Scientist: The target is the endoribonuclease YbeY from an unclassified Candidatus Dependentiae: MIFIKNSQKKIKIDINKIEQKLQKLLNFLKMKDFDVSLWFTTDTTIRKFNKKYRKKDKATDILSFPYHVHLKPGQKIEIKTEEDNNLGDIIISLKFVKKHSELDGVDFNLYINILLVHGIAHLLGYDHETDSDFKVMQKFEKSLLSEICGKN

The starting nanobody is: QVQLVESGGGSVQAGGSLRLSCAASGSTSSITKYGWFRQAPGKEREGVAALNIYNGLTYYADSVKGRFTVSLDNAKNTVYLQMNSLKPEDTALYYCAADTSSSLGQSLPEYYDYWGQGTQVTVSA

How does it sit?

Colleague: Every structure and outcome here is computed, and nothing is measured. Numbering runs sequentially along each chain, without an antibody scheme. In CDR2, Tyr54 lies against target Phe134, Met137, Gln138 and Glu141. In CDR3, Leu104 meets target Tyr111, Ile114 and Leu115, while Gln106 and Ser107 hydrogen-bond to target Asp104.

Scientist: What do the binder mutations p.Tyr59Lys and p.Thr100Leu do?

Colleague: Tyr59 rests on target Asp104, and Thr100 grazes target His128. The candidate ranks far worse than the start. It has no reliable pose, so neither mutation can be singled out.

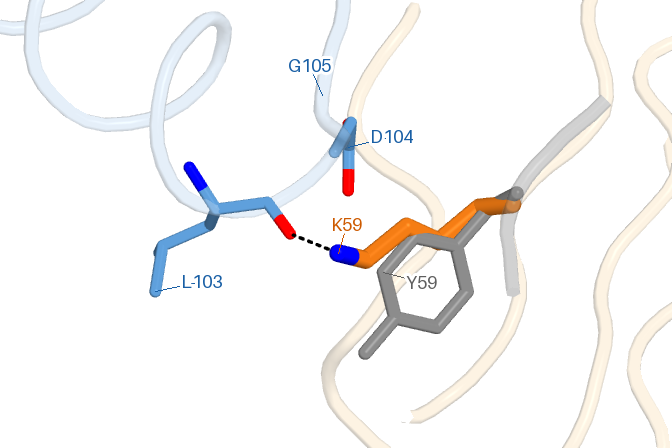
The site of p.Tyr59Lys, with the old side chain gray, the new one orange, and target Leu103, Asp104 and Gly105 blue. Only one of the repeated predictions is pictured each time, with dashes for its possible hydrogen bonds; a bond that most other predictions lack is treated as absent in the text.

Scientist: And p.Ile53Ala with p.Ser102Gly?

Colleague: The Ile53 backbone hydrogen-bonds to target Gln138, and Ser102 to target His118. Predicted binding is reduced, and the placement is uncertain. Trimming both side chains may remove useful packing.

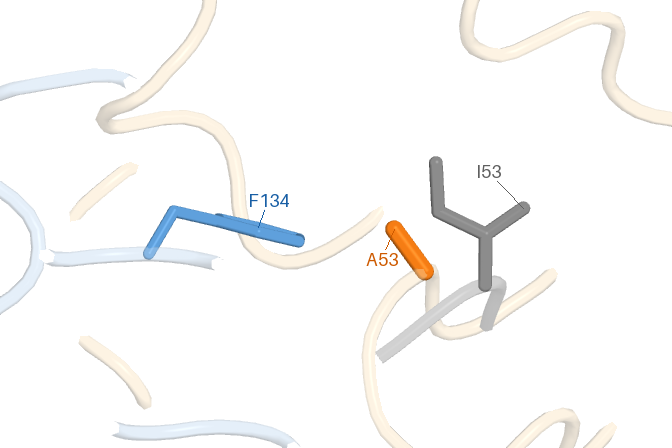
The site of p.Ile53Ala beside target Phe134.

Scientist: What about p.Ser107Lys alone?

Colleague: Ser107 hydrogen-bonds to target Asp104 through both backbone and side chain. The candidate is far inferior by the score, with no dependable pose. Despite its complementary charge, lysine probably cannot reproduce the short hydroxyl's geometry.

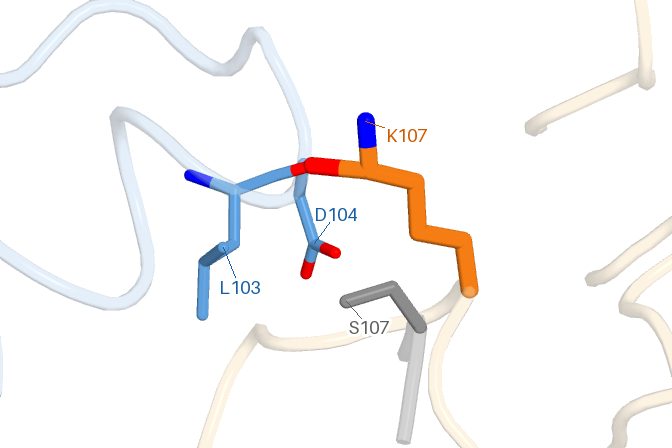
The site of p.Ser107Lys with target Leu103 and Asp104.

Scientist: How about p.Tyr54Arg with p.Ser102Leu?

Colleague: Tyr54 hydrogen-bonds to target Glu141 and Gln138, while Ser102 meets target His118. Predicted binding is improved, making this the incumbent. Arg54 forms a salt bridge with target Glu141 and a hydrogen bond to His128, and binder Leu102 lies against target His118 and His122. Charge pairing and added nonpolar surface could both contribute.

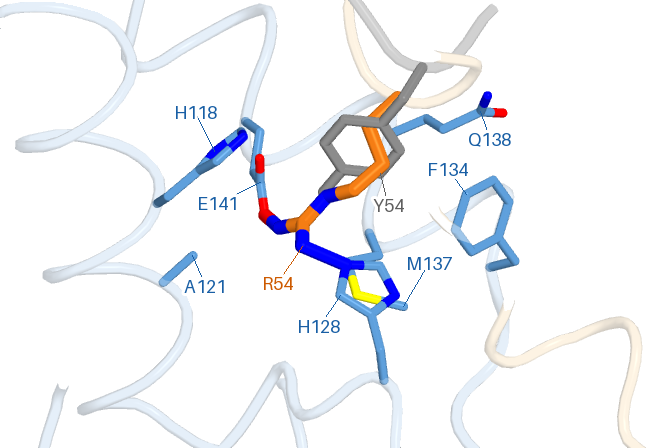
The site of p.Tyr54Arg among target His128, Phe134, Met137 and Glu141.

Scientist: What happens with p.Tyr59Lys and p.Leu104Tyr?

Colleague: Tyr59 touches target Asp104, and Leu104 nestles among target Tyr111, Ile114, Leu115 and His118. This ranks far worse and yields no trustworthy pose. Tyrosine may be too bulky for that patch, though Lys59 also appears in an earlier losing pair.

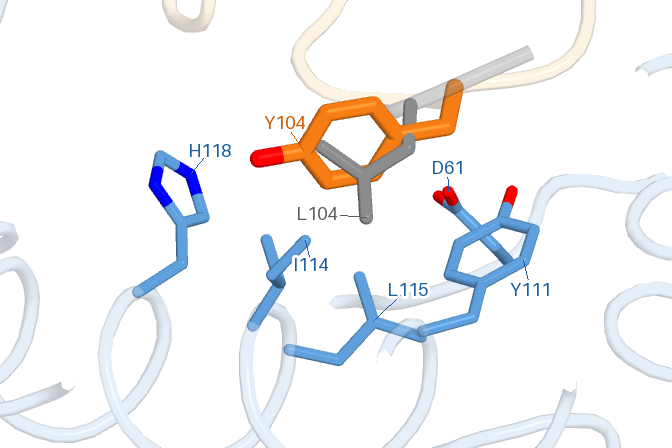
The site of p.Leu104Tyr among target Tyr111, Ile114, Leu115 and His118.

Scientist: And p.Lys33Gly?

Colleague: Lys33, in CDR1, makes no lasting target contact. Predicted binding is greatly reduced, and the pose is unresolved. Contacts don't explain this; glycine might loosen the support for the loops.

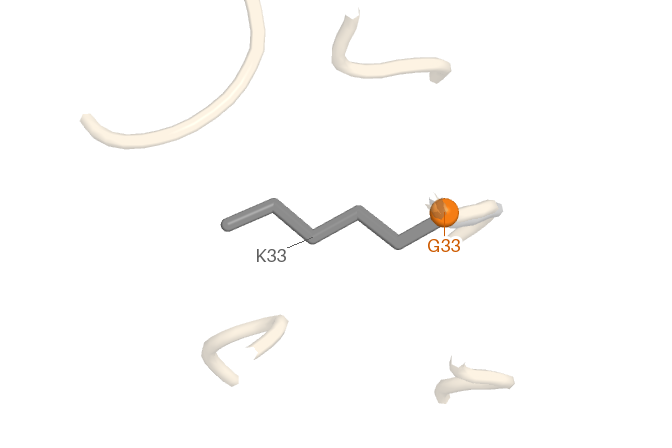
The site of p.Lys33Gly, with the variant overlaid on the incumbent's pose.

Scientist: What of p.Leu102Gln with p.Leu104Val?

Colleague: Leu102 covers target His118 and His122, and Leu104 occupies the hydrophobic patch. The pair is far inferior by the score. Gln102 keeps only target His122, while Val104 retains leucine's partners. Added polarity at one position or shorter reach at the other could weaken packing.

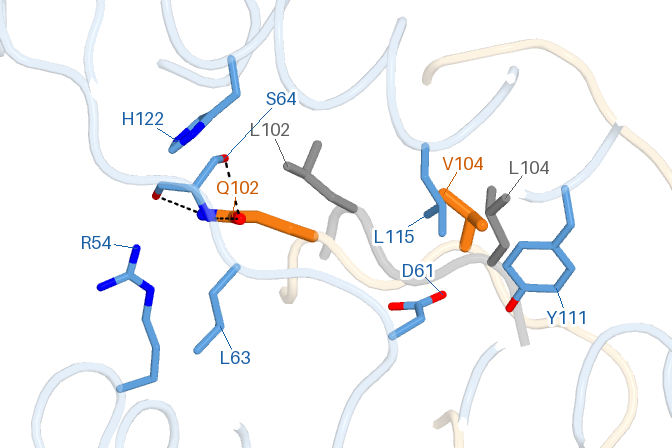
The sites of p.Leu104Val and p.Leu102Gln with target Asp61, Tyr111, Leu115 and His122.

Scientist: How do p.Ser29Leu and p.Ser107Thr fare?

Colleague: Ser29, in CDR1, brushes target His128, and Ser107 bonds to target Asp104. The candidate ranks far worse and cannot be placed with confidence. Threonine keeps a hydroxyl, but its methyl may crowd the site; Leu29 could also be responsible.

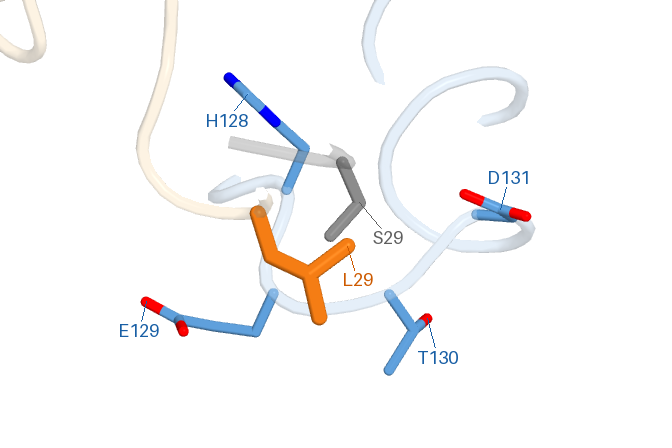
The site of p.Ser29Leu beside target His128, Glu129, Thr130 and Asp131.

Scientist: And p.Ser101Gly?

Colleague: Ser101, in CDR3, lightly touches the target's own Arg54. Predicted binding is reduced. Gly101 has no persistent partner, and binder Leu57 loses target Val106. Extra loop flexibility is a possible cause.

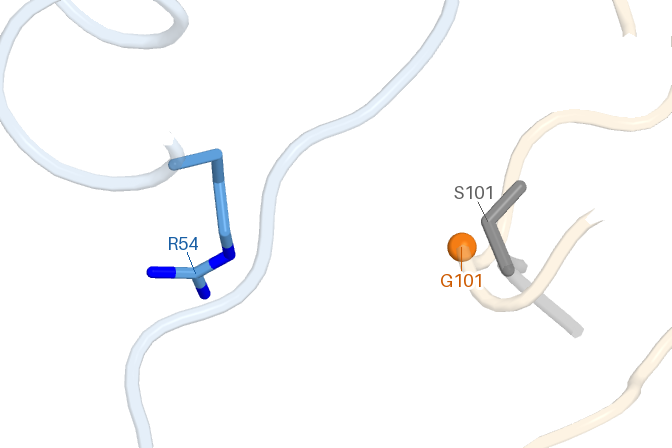
The site of p.Ser101Gly near target Arg54.

Scientist: What does p.Asn55Ala do?

Colleague: Asn55, in CDR2, skims target Ile114 and His118. The candidate is superior by the score and becomes the incumbent. Alanine skims the same residues, while binder Ser29 gains contact with target Thr130 and hydrogen bonds to Asp131, and binder Leu57 leaves target Val106. Removing a polar amide beside a hydrophobic surface may help.

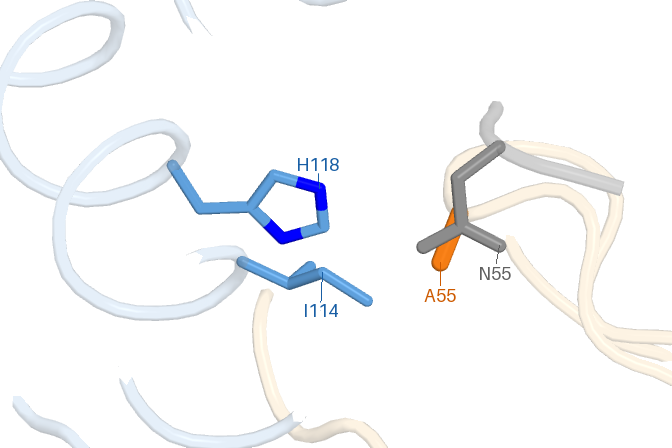
The site of p.Asn55Ala with target Ile114 and His118.

Scientist: What about p.Ile31Arg with p.Ser107Asp?

Colleague: Ile31, in CDR1, just reaches target His128 and Phe134, and Ser107 still bonds to target Asp104. Predicted binding is sharply reduced, with no settled pose. Repulsion between the aspartates is plausible, though arginine's effect isn't separable.

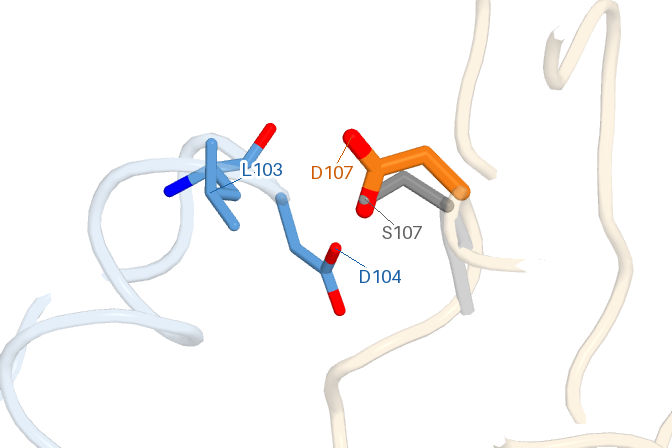
The site of p.Ser107Asp, overlaid on the incumbent's pose, near target Leu103 and Asp104.

Scientist: And p.Arg54Phe with p.Leu104Val?

Colleague: Arg54 pairs with target Glu141, and Leu104 contacts target Tyr111, Ile114 and Leu115. This ranks far worse. Phe54 packs broadly but cannot form the salt bridge, and Val104 loses target Ile114 and Leu115. Either loss could matter.

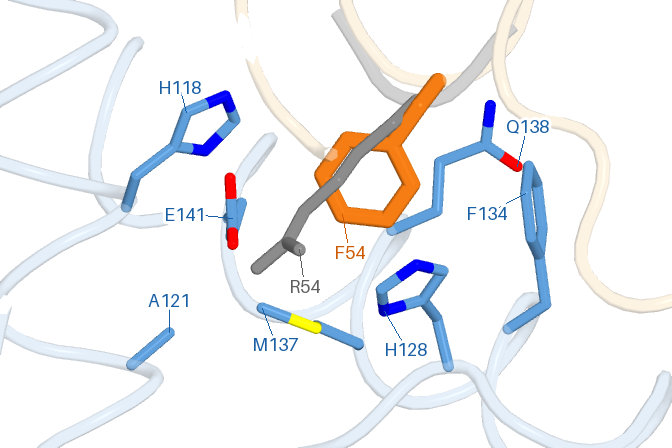
The site of p.Arg54Phe among target His118, Phe134, Met137, Gln138 and Glu141.

Scientist: How about p.Thr28Gly with p.Tyr111Asp?

Colleague: Thr28, in CDR1, has no stable contact. The binder's Tyr111, in CDR3, leans on target Phe96 and hydrogen-bonds to target His100. The candidate ranks better, so both mutations carry forward. Gly28 stays unengaged, Asp111 keeps the histidine bond, and binder Leu108 and Asp113 gain contact with target His100 and Lys56, respectively. The smaller side chain may let CDR3 settle closer, but neither mutation is tested alone.

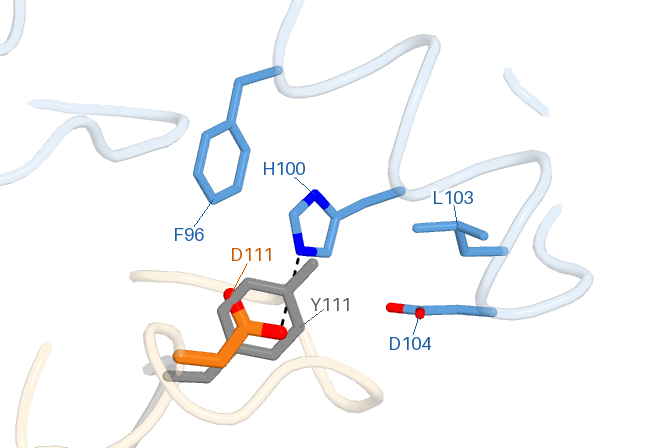
The site of p.Tyr111Asp with target Phe96, His100, Leu103 and Asp104.

Scientist: What comes of p.Tyr59Gly and p.Gly105Thr?

Colleague: Tyr59 rests on target Asp104, and the Gly105 backbone in CDR3 bonds to target Tyr111. The pair is far inferior by the score. Thr105 keeps that bond and adds packing against target Phe96 and His100, but Gly59 loses contact, and binder Asp111 loses its bond to target His100. The missing ring or a crowded loop could explain it.

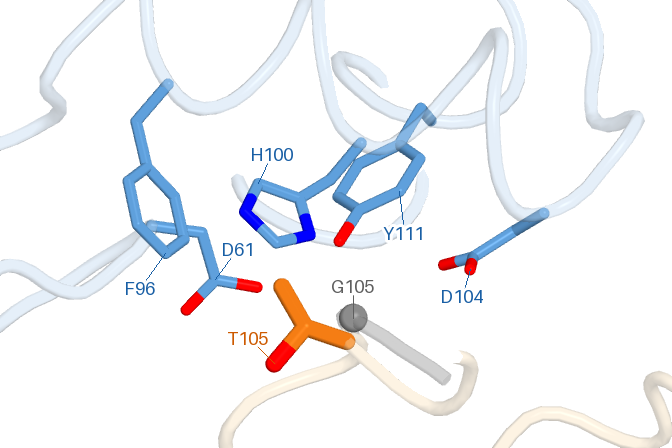
The site of p.Gly105Thr among target Phe96, His100 and Tyr111.

Scientist: And p.Tyr112Glu?

Colleague: Tyr112, in CDR3, only grazes target Lys58. Predicted binding is greatly reduced, and no convincing pose emerges. So faint a contact doesn't explain the drop; perhaps the ring supports the loop's shape.

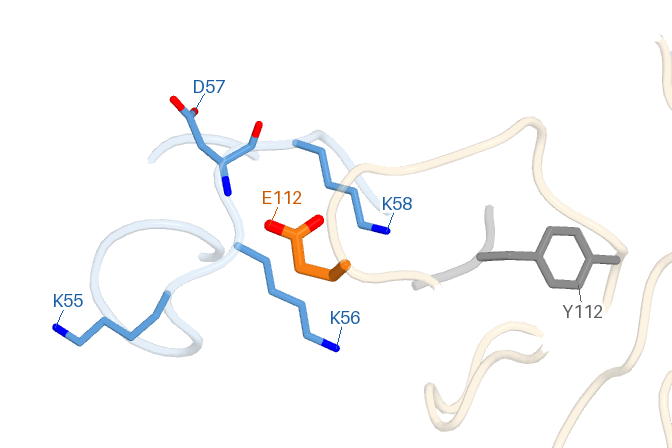
The site of p.Tyr112Glu, overlaid on the incumbent's pose, near target Lys55, Lys56, Asp57 and Lys58.

Scientist: What about p.Ile53Lys?

Colleague: Ile53 touches target Phe134, and its backbone bonds to target Gln138. Predicted binding is essentially unchanged, so the incumbent stays. Lysine preserves both contacts, presumably because its hydrocarbon stem can stand in for isoleucine.

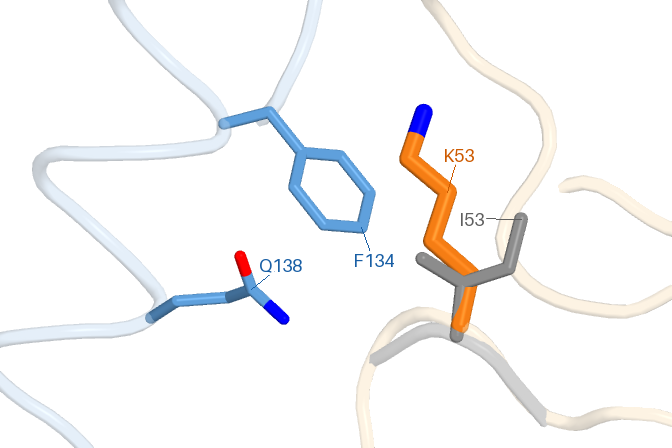
The site of p.Ile53Lys with target Phe134 and Gln138.

Scientist: Which design is best overall?

Colleague: The one carrying p.Thr28Gly, p.Tyr54Arg, p.Asn55Ala, p.Ser102Leu and p.Tyr111Asp. It ranks far better than the start, and its predicted interface is confident. Its sequence is: QVQLVESGGGSVQAGGSLRLSCAASGSGSSITKYGWFRQAPGKEREGVAALNIRAGLTYYADSVKGRFTVSLDNAKNTVYLQMNSLKPEDTALYYCAADTSLSLGQSLPEDYDYWGQGTQVTVSA

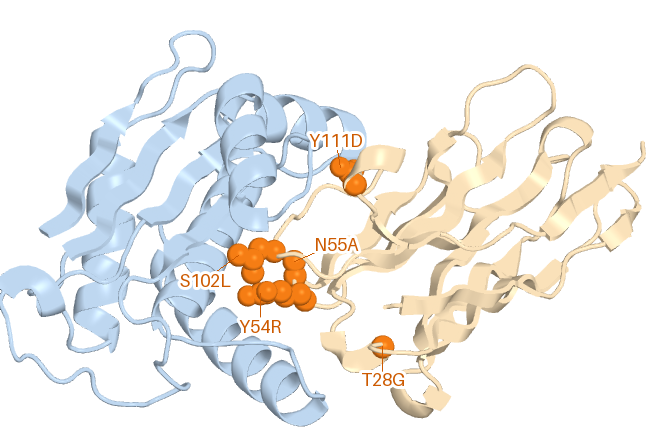
The whole final complex, with the target pale blue, the binder pale orange, and side chains that differ from the start as orange spheres.

Scientist: So what does this target want from a binder?

Colleague: The predictions favor a CDR3 with leucine at 102 against target His122, leucine at 104 in the patch of target Tyr111, Ile114 and Leu115, and a small serine at 107 bonding to target Asp104. Aspartate suffices at binder 111 to engage target His100, and binder Asp113 pairs with target Lys56 and Lys58. In CDR2, they favor arginine at 54 opposite target Glu141, alanine at 55 and tyrosine at 59, while 53 accepts isoleucine or lysine.

They disfavor larger or charged residues at binder 107, resizing Leu104 and replacing Tyr59, although much of that evidence comes from paired mutations. They also disfavor glycine at binder 33 or 101 and glutamate at 112, so a residue with little target contact is not necessarily free to change.